Binder substitutions against an Acinetobacter hydrolase

One residue of this binding site has no side chain: a glycine, set between an aspartate and an arginine in a loop of the target, ADP-ribosyl-(dinitrogen reductase) hydrolase from Acinetobacter. The binder is a helical minibinder of 94 residues.

Target sequence: MTCDEPDLEFHFSTQILQKLDEKHGVTIEEVYEAFDNSDGRTLIDTREKHKSNPPTEWFISQTRKGRSLKICYVFDPDTNTIFVKTAYEPNQEEVRIFNKYA

Starting binder: MSKEEIRIELLLVLNSIPIKQLRAFARESGIKSALMVRFEFLRAARSLKGALQAKEYLREQRKKVKSSEAQSFIKKMLKAFDKVIEEQEKLARQ

Predicted starting complex, target first:
């Protein structure tokens, strides 16, 4: 690629780590696998309550064992860092939206 | 445009490109992850220097990729980066 500068970094806040473990039962390793397995499609979170800048993006991918995960993140190009906002198994509506619009 | 608006516009272009084209480009350019393609181009668009480097890289890859899908990806990205460069030049004059 065109850039040979700092490696891509992932950031999980303490609150996010706790939510992934306790509420969703998702490990950090599963999140990394989902990013690595992604085909590159994303959608911008268009909910009216989310006015973040950079915007929140999401995608659906699978872990190595085939578990489907929806990953929501913000990419900050200034720090080359992915801030993971949540990860959980998507429902059928979310899968349909992703497949149709992404 | 502001730097933030330039980034959002590029992101929308990337999201508009059929997945087949993104995947073909990544495969034929030796890039492990299609998401890495997105992140690298978004990072490149932050500055005039980065945008010019991305355009040069795309021109080099155009000579190497074989599939019509990868060629179509490059064509769309070159057009997007022409706009990014134009907008980054305007910012440099402010």
């Amino acid at each position: 690629m065109t850039c040979d500068e700092p490696d891509l970094e992932f950031h999980f806040s303490t609150q996010i780590l706790q939510k992934l473990d306790e509420k969703h039962g998702v490990t950090i390793e599963e999140v990394y696998e989902a990013f690595d397995n992604s085909d590159g499609r994303t959608l911008i979170d268009t909910r009216e309550k989310h006015k973040s800048n950079p915007p929140t993006e999401w995608f659906i991918s699978q872990t190595r064992k085939g578990r489907s995960l929806k990953i929501c993140y913000v990419f900050d190009p200034d720090t080359n860092t992915i801030f993971v906002k949540t990860a959980y198994e998507p429902n059928q509506e979310e899968v349909r939206i992703f497949n149709k619009y992404a | 445009m502001s730097k933030e608006e330039i980034r959002i516009e590029l992101l929308l272009v990337l999201n508009s490109i059929p997945i087949k084209q993104l995947r073909a480009f990544a495969r034929e350019s030796g890039i492990k992850s299609a998401l890495m393609v997105r992140f690298e181009f978004l990072r490149a668009a932050r500055s005039l220097k980065g945008a010019l480097q991305a355009k040069e890289y795309l021109r080099e890859q155009r000579k190497k990729v074989k599939s019509s899908e990868a060629q179509s990806f490059i064509k769309k990205m070159l057009k997007a980066f022409d706009k990014v460069i134009e907008e980054q030049e305007k910012l440099a004059r402010q």

Every structure and outcome here is a computed view of the interface, and none is a laboratory measurement. Each variant makes one substitution in the binder and is compared with the running best, initially the starting design.

Binder Ile19, in helix 2, lies against the target loop at Asp39, Gly40 and Arg41. Before I19P goes on an order sheet, does it hurt binding?

Result: No, it is predicted to help greatly, and I19P is carried forward. Pro19 keeps only the contact with target Arg41, so the gain may come from proline restraining the backbone near the start of the helix.

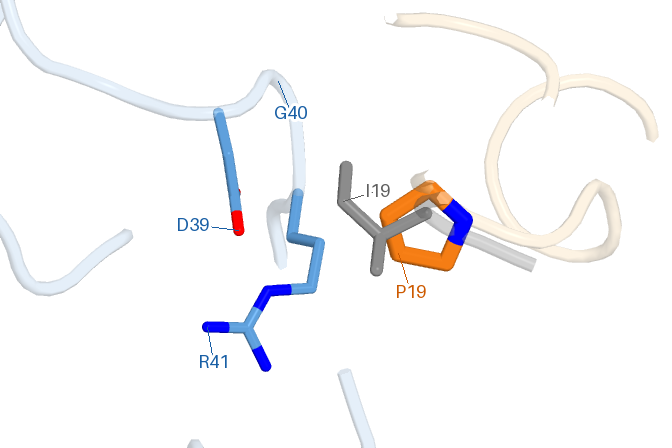
I19P beside target Asp39, Gly40 and Arg41, with the old side chain gray, the new one orange and target residues blue. Here and below, any dashes link polar atoms that lie close in one sampled model; some don't hold up in repeat predictions, and the text doesn't count them.

In helix 1, binder Arg7 rests on target Pro77. Is R7V likely to harm binding?

Result: No, it is predicted to be neutral, and the running best stands. Val7 only grazes target Pro77, while binder Arg46 gains a contact there, which may offset the loss.

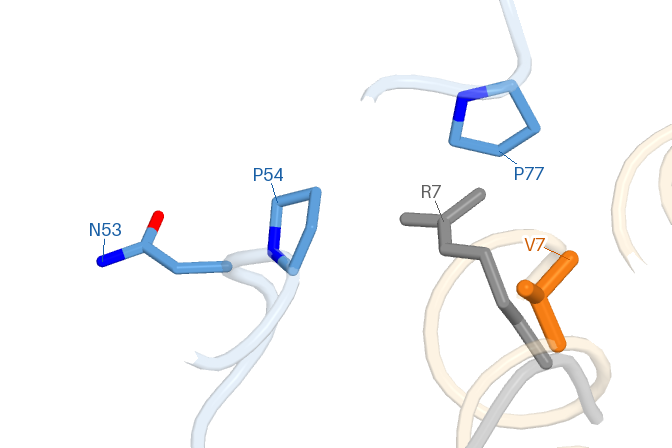
R7V with target Asn53, Pro54 and Pro77.

Binder Pro19 meets target Arg41 from helix 2. How does P19V change binding?

Result: It erodes predicted binding, so proline stays. Val19 touches target Asp39 and Arg41, but binder Arg23 loses its salt bridge to that aspartate. Proline may position this helix better than a branched side chain does.

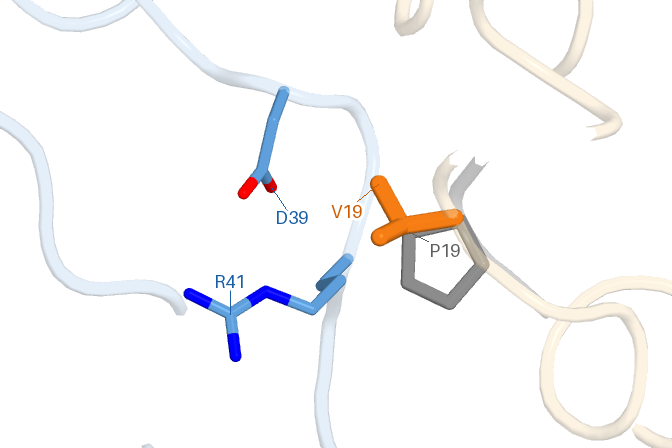
P19V with target Asp39 and Arg41.

Binder Asn15, in helix 1, hydrogen bonds to target Thr42. Would the N15F variant be preferred over the running best?

Result: No, the running best is predicted to bind far better. The variant cannot be placed reliably on the target, so its contacts are unknown. A phenyl ring cannot replace asparagine's hydrogen bond and may also be too bulky here.

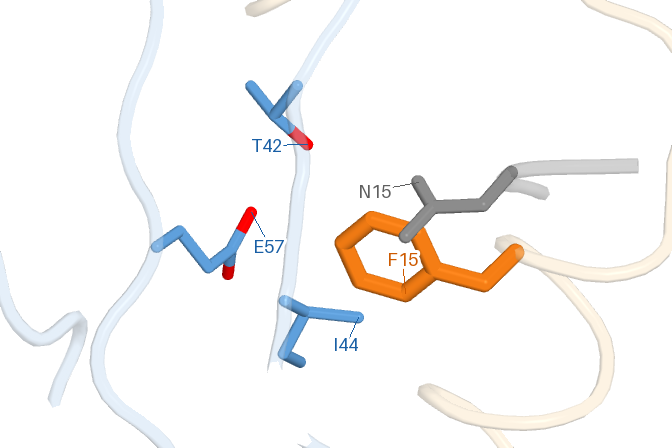
N15F with target Thr42, Ile44 and Glu57.

From helix 3, binder Arg38 lies along the target loop, hydrogen bonding to Thr42 and the Gly40 backbone, and forms a salt bridge with target Glu57. Would ordering R38T mean giving up some binding?

Result: Yes, binding is expected to suffer. Thr38 merely brushes target Gly40. Short and uncharged, it probably cannot span the polar groups that arginine links together.

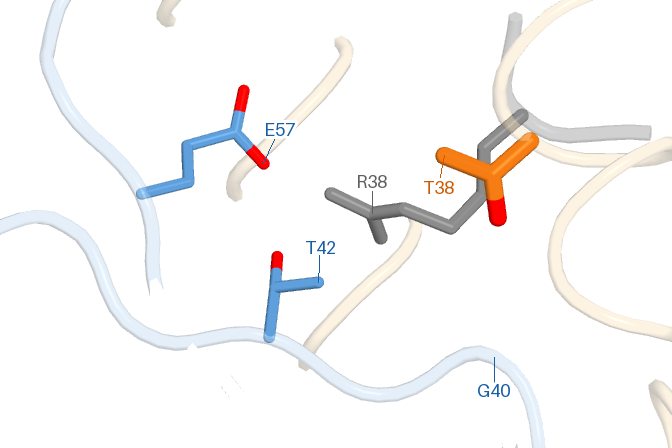
R38T with target Gly40, Thr42 and Glu57.

Binder Glu4, early in helix 1, touches target Asn53. Is E4Y likely to be harmful?

Result: No, predicted binding is about the same, and Glu4 stays. Tyr4 keeps the contact and adds a hydrogen bond to the backbone of target Ser52, while binder Arg43 and Arg46 reach target Pro77. The new bond may do little more than replace one with water.

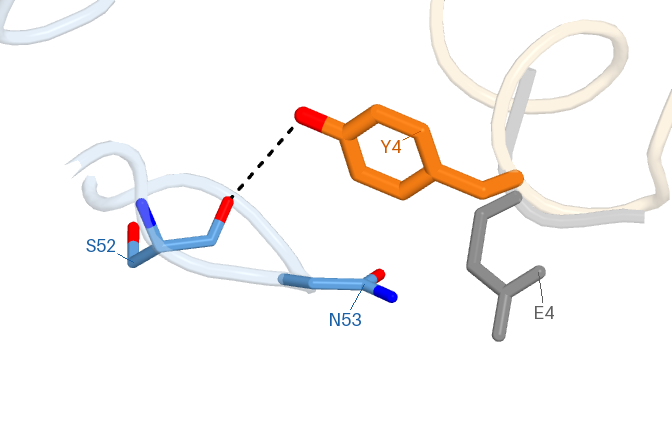
E4Y with target Ser52 and Asn53.

Binder Phe39, in helix 3, nestles among target Leu8, Tyr73, Phe75 and Ile82. What does F39Y do to binding?

Result: It leaves modelled binding about as it is and is not kept. Tyr39 holds the same neighbors and hydrogen bonds to target Tyr73. Binder Arg43 and Arg46 gain contacts around target Pro77, while binder Arg23 loses its salt bridge. The aromatic ring common to both residues seems to be what suits this hydrophobic patch.

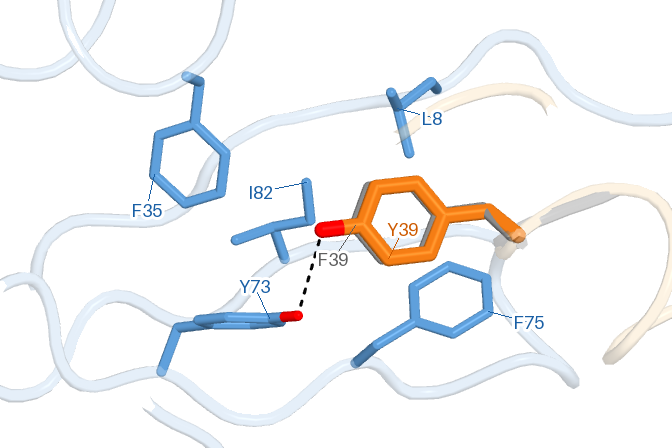
F39Y with target Leu8, Phe35, Tyr73, Phe75 and Ile82.

Back in helix 2, binder Pro19 sits against target Arg41. Would the P19R variant engage the target better than the running best?

Result: No, the running best is far ahead in predicted binding. Arg19 forms a salt bridge with target Asp39 but brings its positive charge close to target Arg41. Binder Arg23 loses its own bridge to that aspartate, and binder Arg38 loses its packing against target Gly40. Repulsion and competition probably outweigh the new pairing.

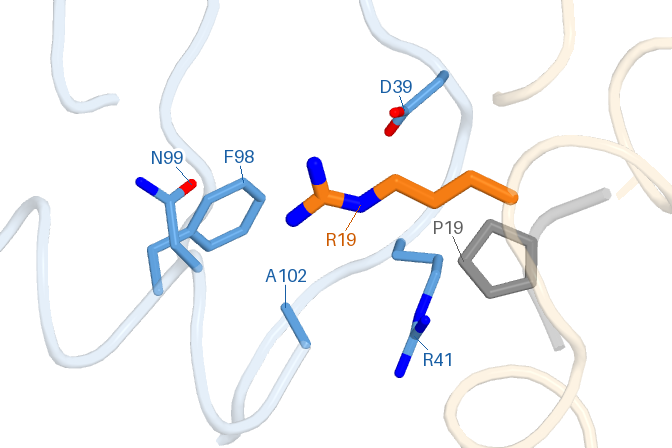
P19R with target Asp39, Arg41, Phe98, Asn99 and Ala102.

Binder Arg38 ties helix 3 to target Gly40, Thr42 and Glu57. If R38A is ordered, should binding be expected to suffer?

Result: Yes, the predicted loss is large. No dependable bound arrangement emerges for this variant. Alanine's methyl group offers neither charge nor hydrogen bonds, and together with R38T this suggests that the interface relies on arginine's polar network.

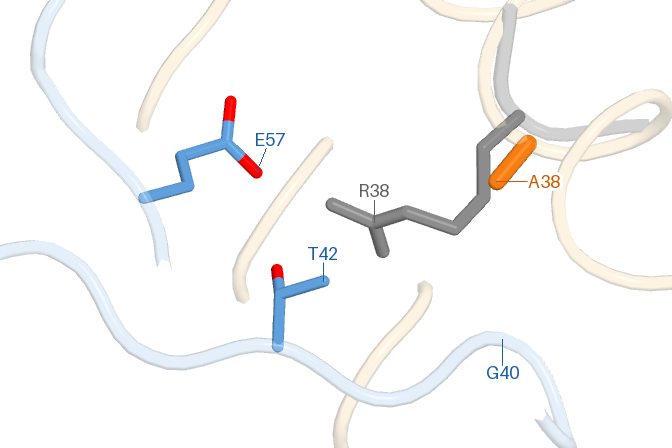
R38A with target Gly40, Thr42 and Glu57.

Binder Arg23, in helix 2, lies against target Asp39 and forms a salt bridge with it. Is R23Y likely to damage binding?

Result: Yes, it is predicted to be harmful. Tyr23 finds no lasting partner on the target. Binder Arg7 and Arg43 pick up contacts with target Pro54 and Pro77 respectively, but these apparently do not make up for the charge pair.

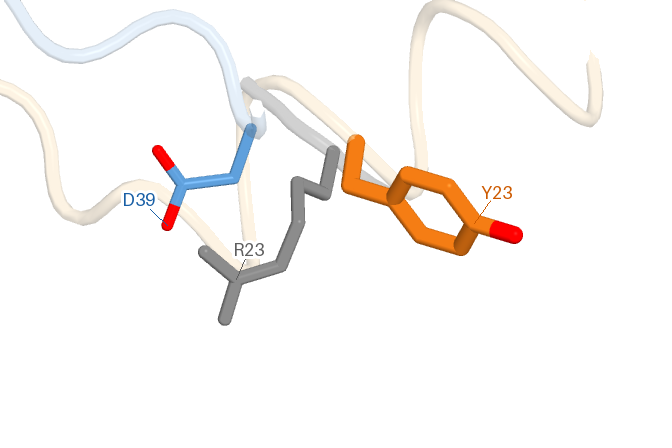
R23Y with target Asp39.

In helix 4, binder Tyr57 touches Met1 at the start of the target chain. How does Y57V affect binding?

Result: It leaves predicted binding essentially unchanged, and Tyr57 stays. Val57 makes no consistent target contact, while binder Arg43 and Arg46 meet target Pro77. Chain ends are often mobile, so a contact with one may be worth little.

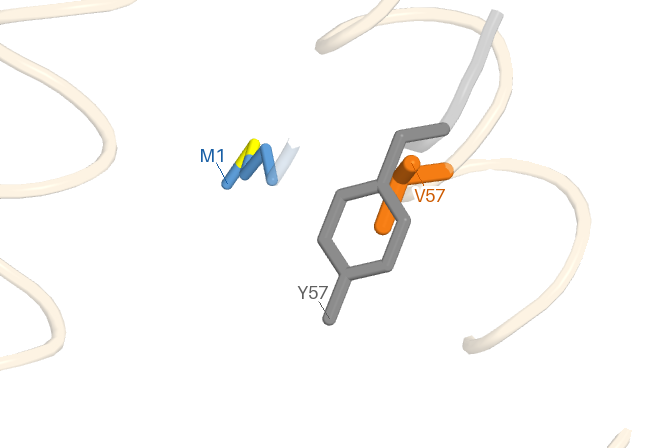
Y57V with target Met1.

Binder Arg46, in helix 3, forms a salt bridge with target Glu5. Would the R46M variant be chosen over the running best?

Result: No, the running best is expected to bind better. Met46 settles against target Pro77, as does binder Arg43, but the salt bridge is gone. A neutral side chain may be a poorer match for a region bordered by the target's acidic Glu5 and Asp78.

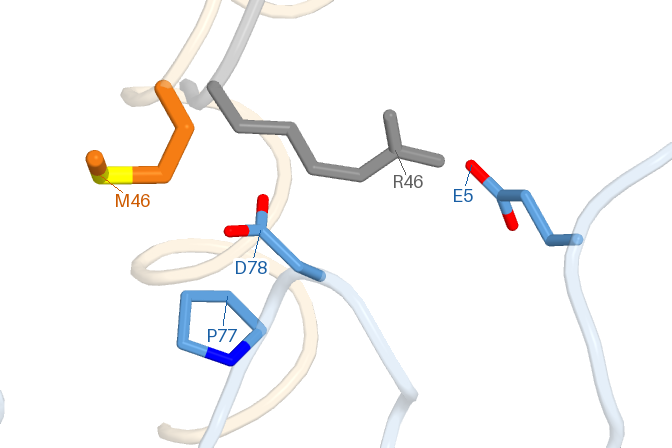
R46M with target Glu5, Pro77 and Asp78.

Binder Leu22, in helix 2, covers the target's loop glycine, Gly40. Before L22Q is ordered, does it hurt binding?

Result: Yes, predicted binding suffers badly. Gln22 hardly reaches the glycine, although binder Arg46 gains contacts with target Pro77 and Asp78. Glycine leaves its backbone open to close approach, and a nonpolar leucine probably fits against it better than a flexible, polar glutamine.

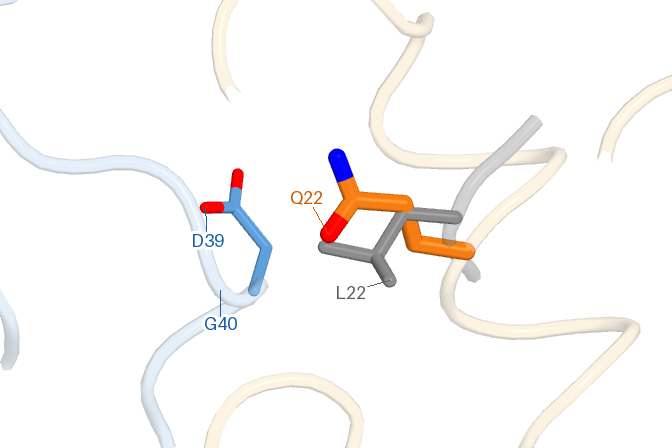
L22Q with target Asp39 and Gly40.

Binder Ser33, in the loop before helix 3, lightly brushes target Phe35. Is S33F likely to be harmful to binding?

Result: Yes, it is predicted to be very harmful. Phe33 lies against target Asp36, and binder Leu22 loses contact with target Gly40. Binder Arg43 gains a contact with target Pro77 and binder Arg46 a salt bridge to target Asp78, apparently too little to compensate. The bulky ring may wedge the binder away from the glycine loop.

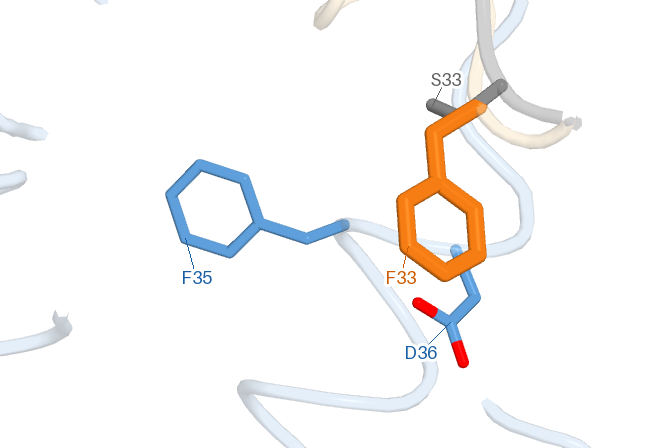
S33F with target Phe35 and Asp36.

Binder Arg46 reaches from helix 3 to pair with target Glu5. Briefly, how does R46K change binding?

Result: It sharply erodes modelled binding. Lys46 only skims target Pro77 and Asp78. In helix 1, binder Leu11 loses contact with target Ile44, and binder Asn15 loses its hydrogen bond to target Thr42. Positive charge alone seems insufficient, and arginine's reach and broad tip may matter.

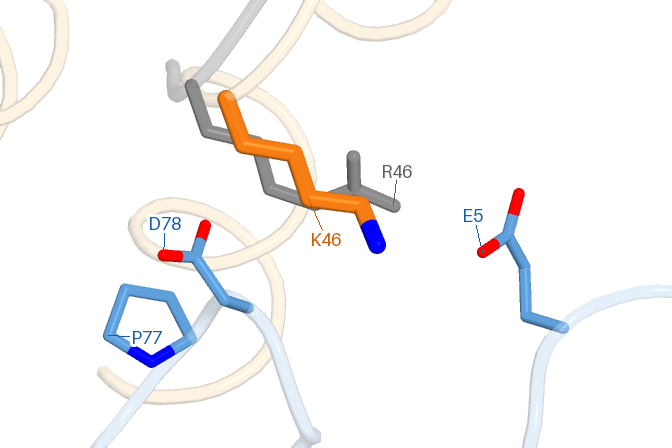
R46K with target Glu5, Pro77 and Asp78.

Binder Arg7, in helix 1, leans on target Pro77. Would the R7K variant be preferred for engaging the target?

Result: No, the running best is predicted to bind far better. Lys7 still touches target Pro77, binder Arg43 and Arg46 join it there, and Arg43 adds a hydrogen bond to target Asn80. These contacts do not explain the drop, especially as valine is tolerated here.

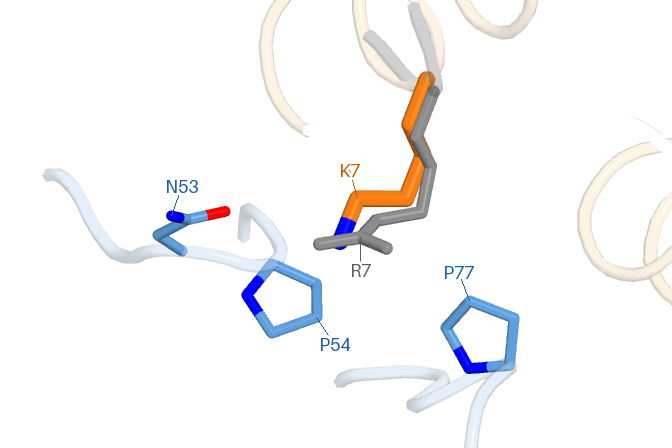
R7K with target Asn53, Pro54 and Pro77.

Binder Asn15 links helix 1 to target Thr42 through a hydrogen bond. Would putting N15R on the order sheet cost any binding?

Result: Yes, binding is predicted to suffer. Arg15 bonds to the backbone of target Thr42 and touches target Ile44, but the original hydrogen bond is lost. With phenylalanine also faring poorly, this position appears to suit a compact polar side chain.

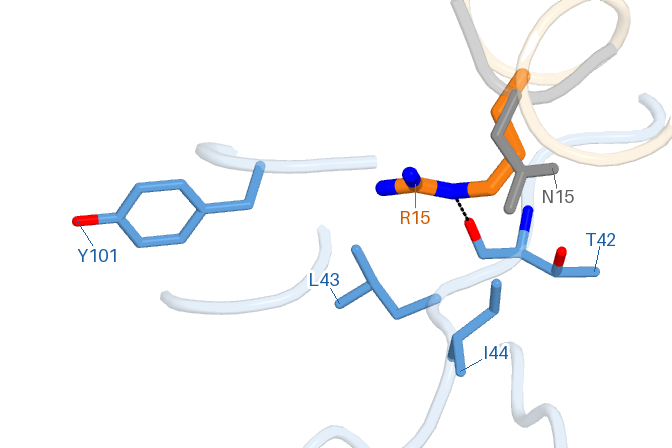
N15R with target Thr42, Leu43, Ile44 and Tyr101.

Binder Leu35, in helix 3, sits among target Phe35, Ser38, Gly40 and Phe59. Is L35M likely to harm binding?

Result: No, it is predicted to be highly beneficial, and L35M joins I19P in the running best. Met35 keeps those neighbors and also reaches target Thr42 and Tyr73. Binder Ser33, Phe39 and Arg46 gain contacts with target Asp36, Phe35 and Asp78 respectively. The longer, unbranched side chain probably fills this partly aromatic pocket more completely.

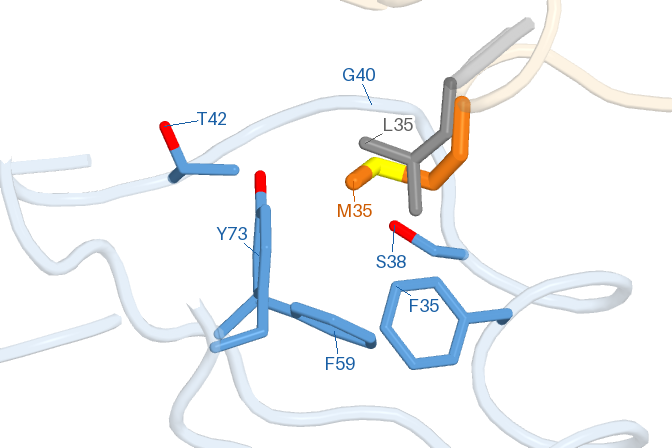
L35M with target Phe35, Ser38, Gly40, Thr42, Phe59 and Tyr73.

In this running best, binder Arg7 in helix 1 touches target Pro77 and hydrogen bonds to target Asn53. What does R7Y do to binding?

Result: It boosts predicted binding, and R7Y is carried forward. Tyr7 stays against target Pro77 without the hydrogen bond, and binder Arg43 also meets that proline. Binder Arg46 loses its bridge to target Glu5 and its packing against target Asp78. Aromatic rings often stack well on proline, which may give tyrosine an advantage over arginine, valine and lysine.

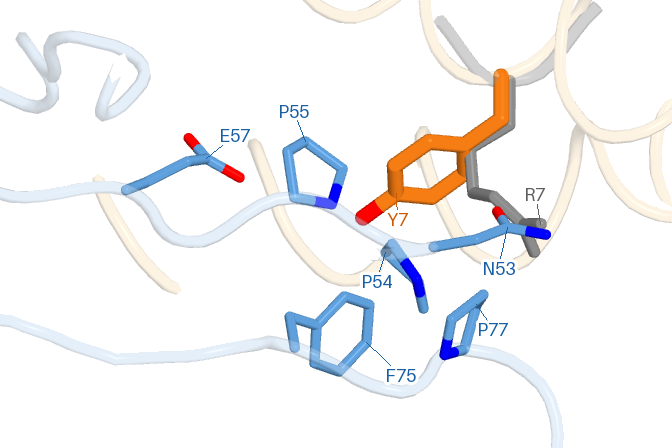
R7Y with target Asn53, Pro54, Pro55, Glu57, Phe75 and Pro77.

The best design overall carries R7Y, I19P and L35M. It ranks far above the start in predicted binding, and its interface is modelled with confidence.

Final binder: MSKEEIYIELLLVLNSIPPKQLRAFARESGIKSAMMVRFEFLRAARSLKGALQAKEYLREQRKKVKSSEAQSFIKKMLKAFDKVIEEQEKLARQ

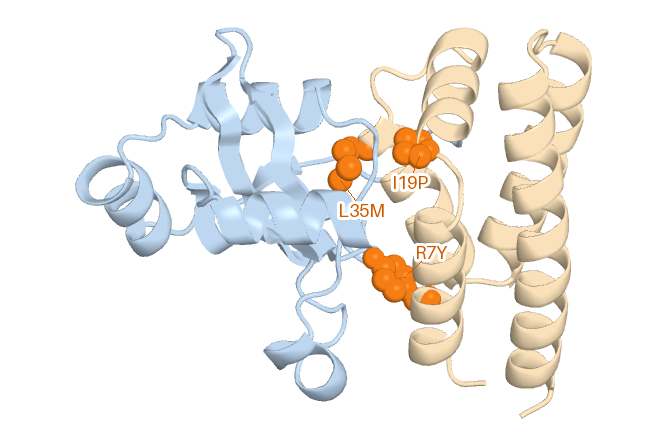
The whole final complex, with the target pale blue, the binder pale orange and side chains that differ from the start as orange spheres.

Against this target, the predictions favor a close fit to the loop from Asp39 to Thr42. On the binder, that means arginine at 38 to link the loop with target Glu57, a compact asparagine at 15 for target Thr42, a nonpolar leucine at 22 over target Gly40, and arginine at 23 to pair with target Asp39. Proline is the best residue tried at binder position 19.

Beyond the loop, they favor a flexible methionine at binder position 35 and an aromatic ring at 39, both facing the target's aromatic residues. Around target Pro77, they favor tyrosine at binder position 7 and arginine at 46, which pairs with target Asp78 in the final design. Binder positions 4 and 57 tolerate the substitutions tried.

The predictions argue against large side chains at binder positions 15 and 33, positive charge at 19, a polar replacement at 22, loss of the charge at 23, a short side chain at 38, and lysine at 7 or 46. Extra contacts alone are a poor guide: the favored designs improve the fit while keeping their hold on the target's glycine loop.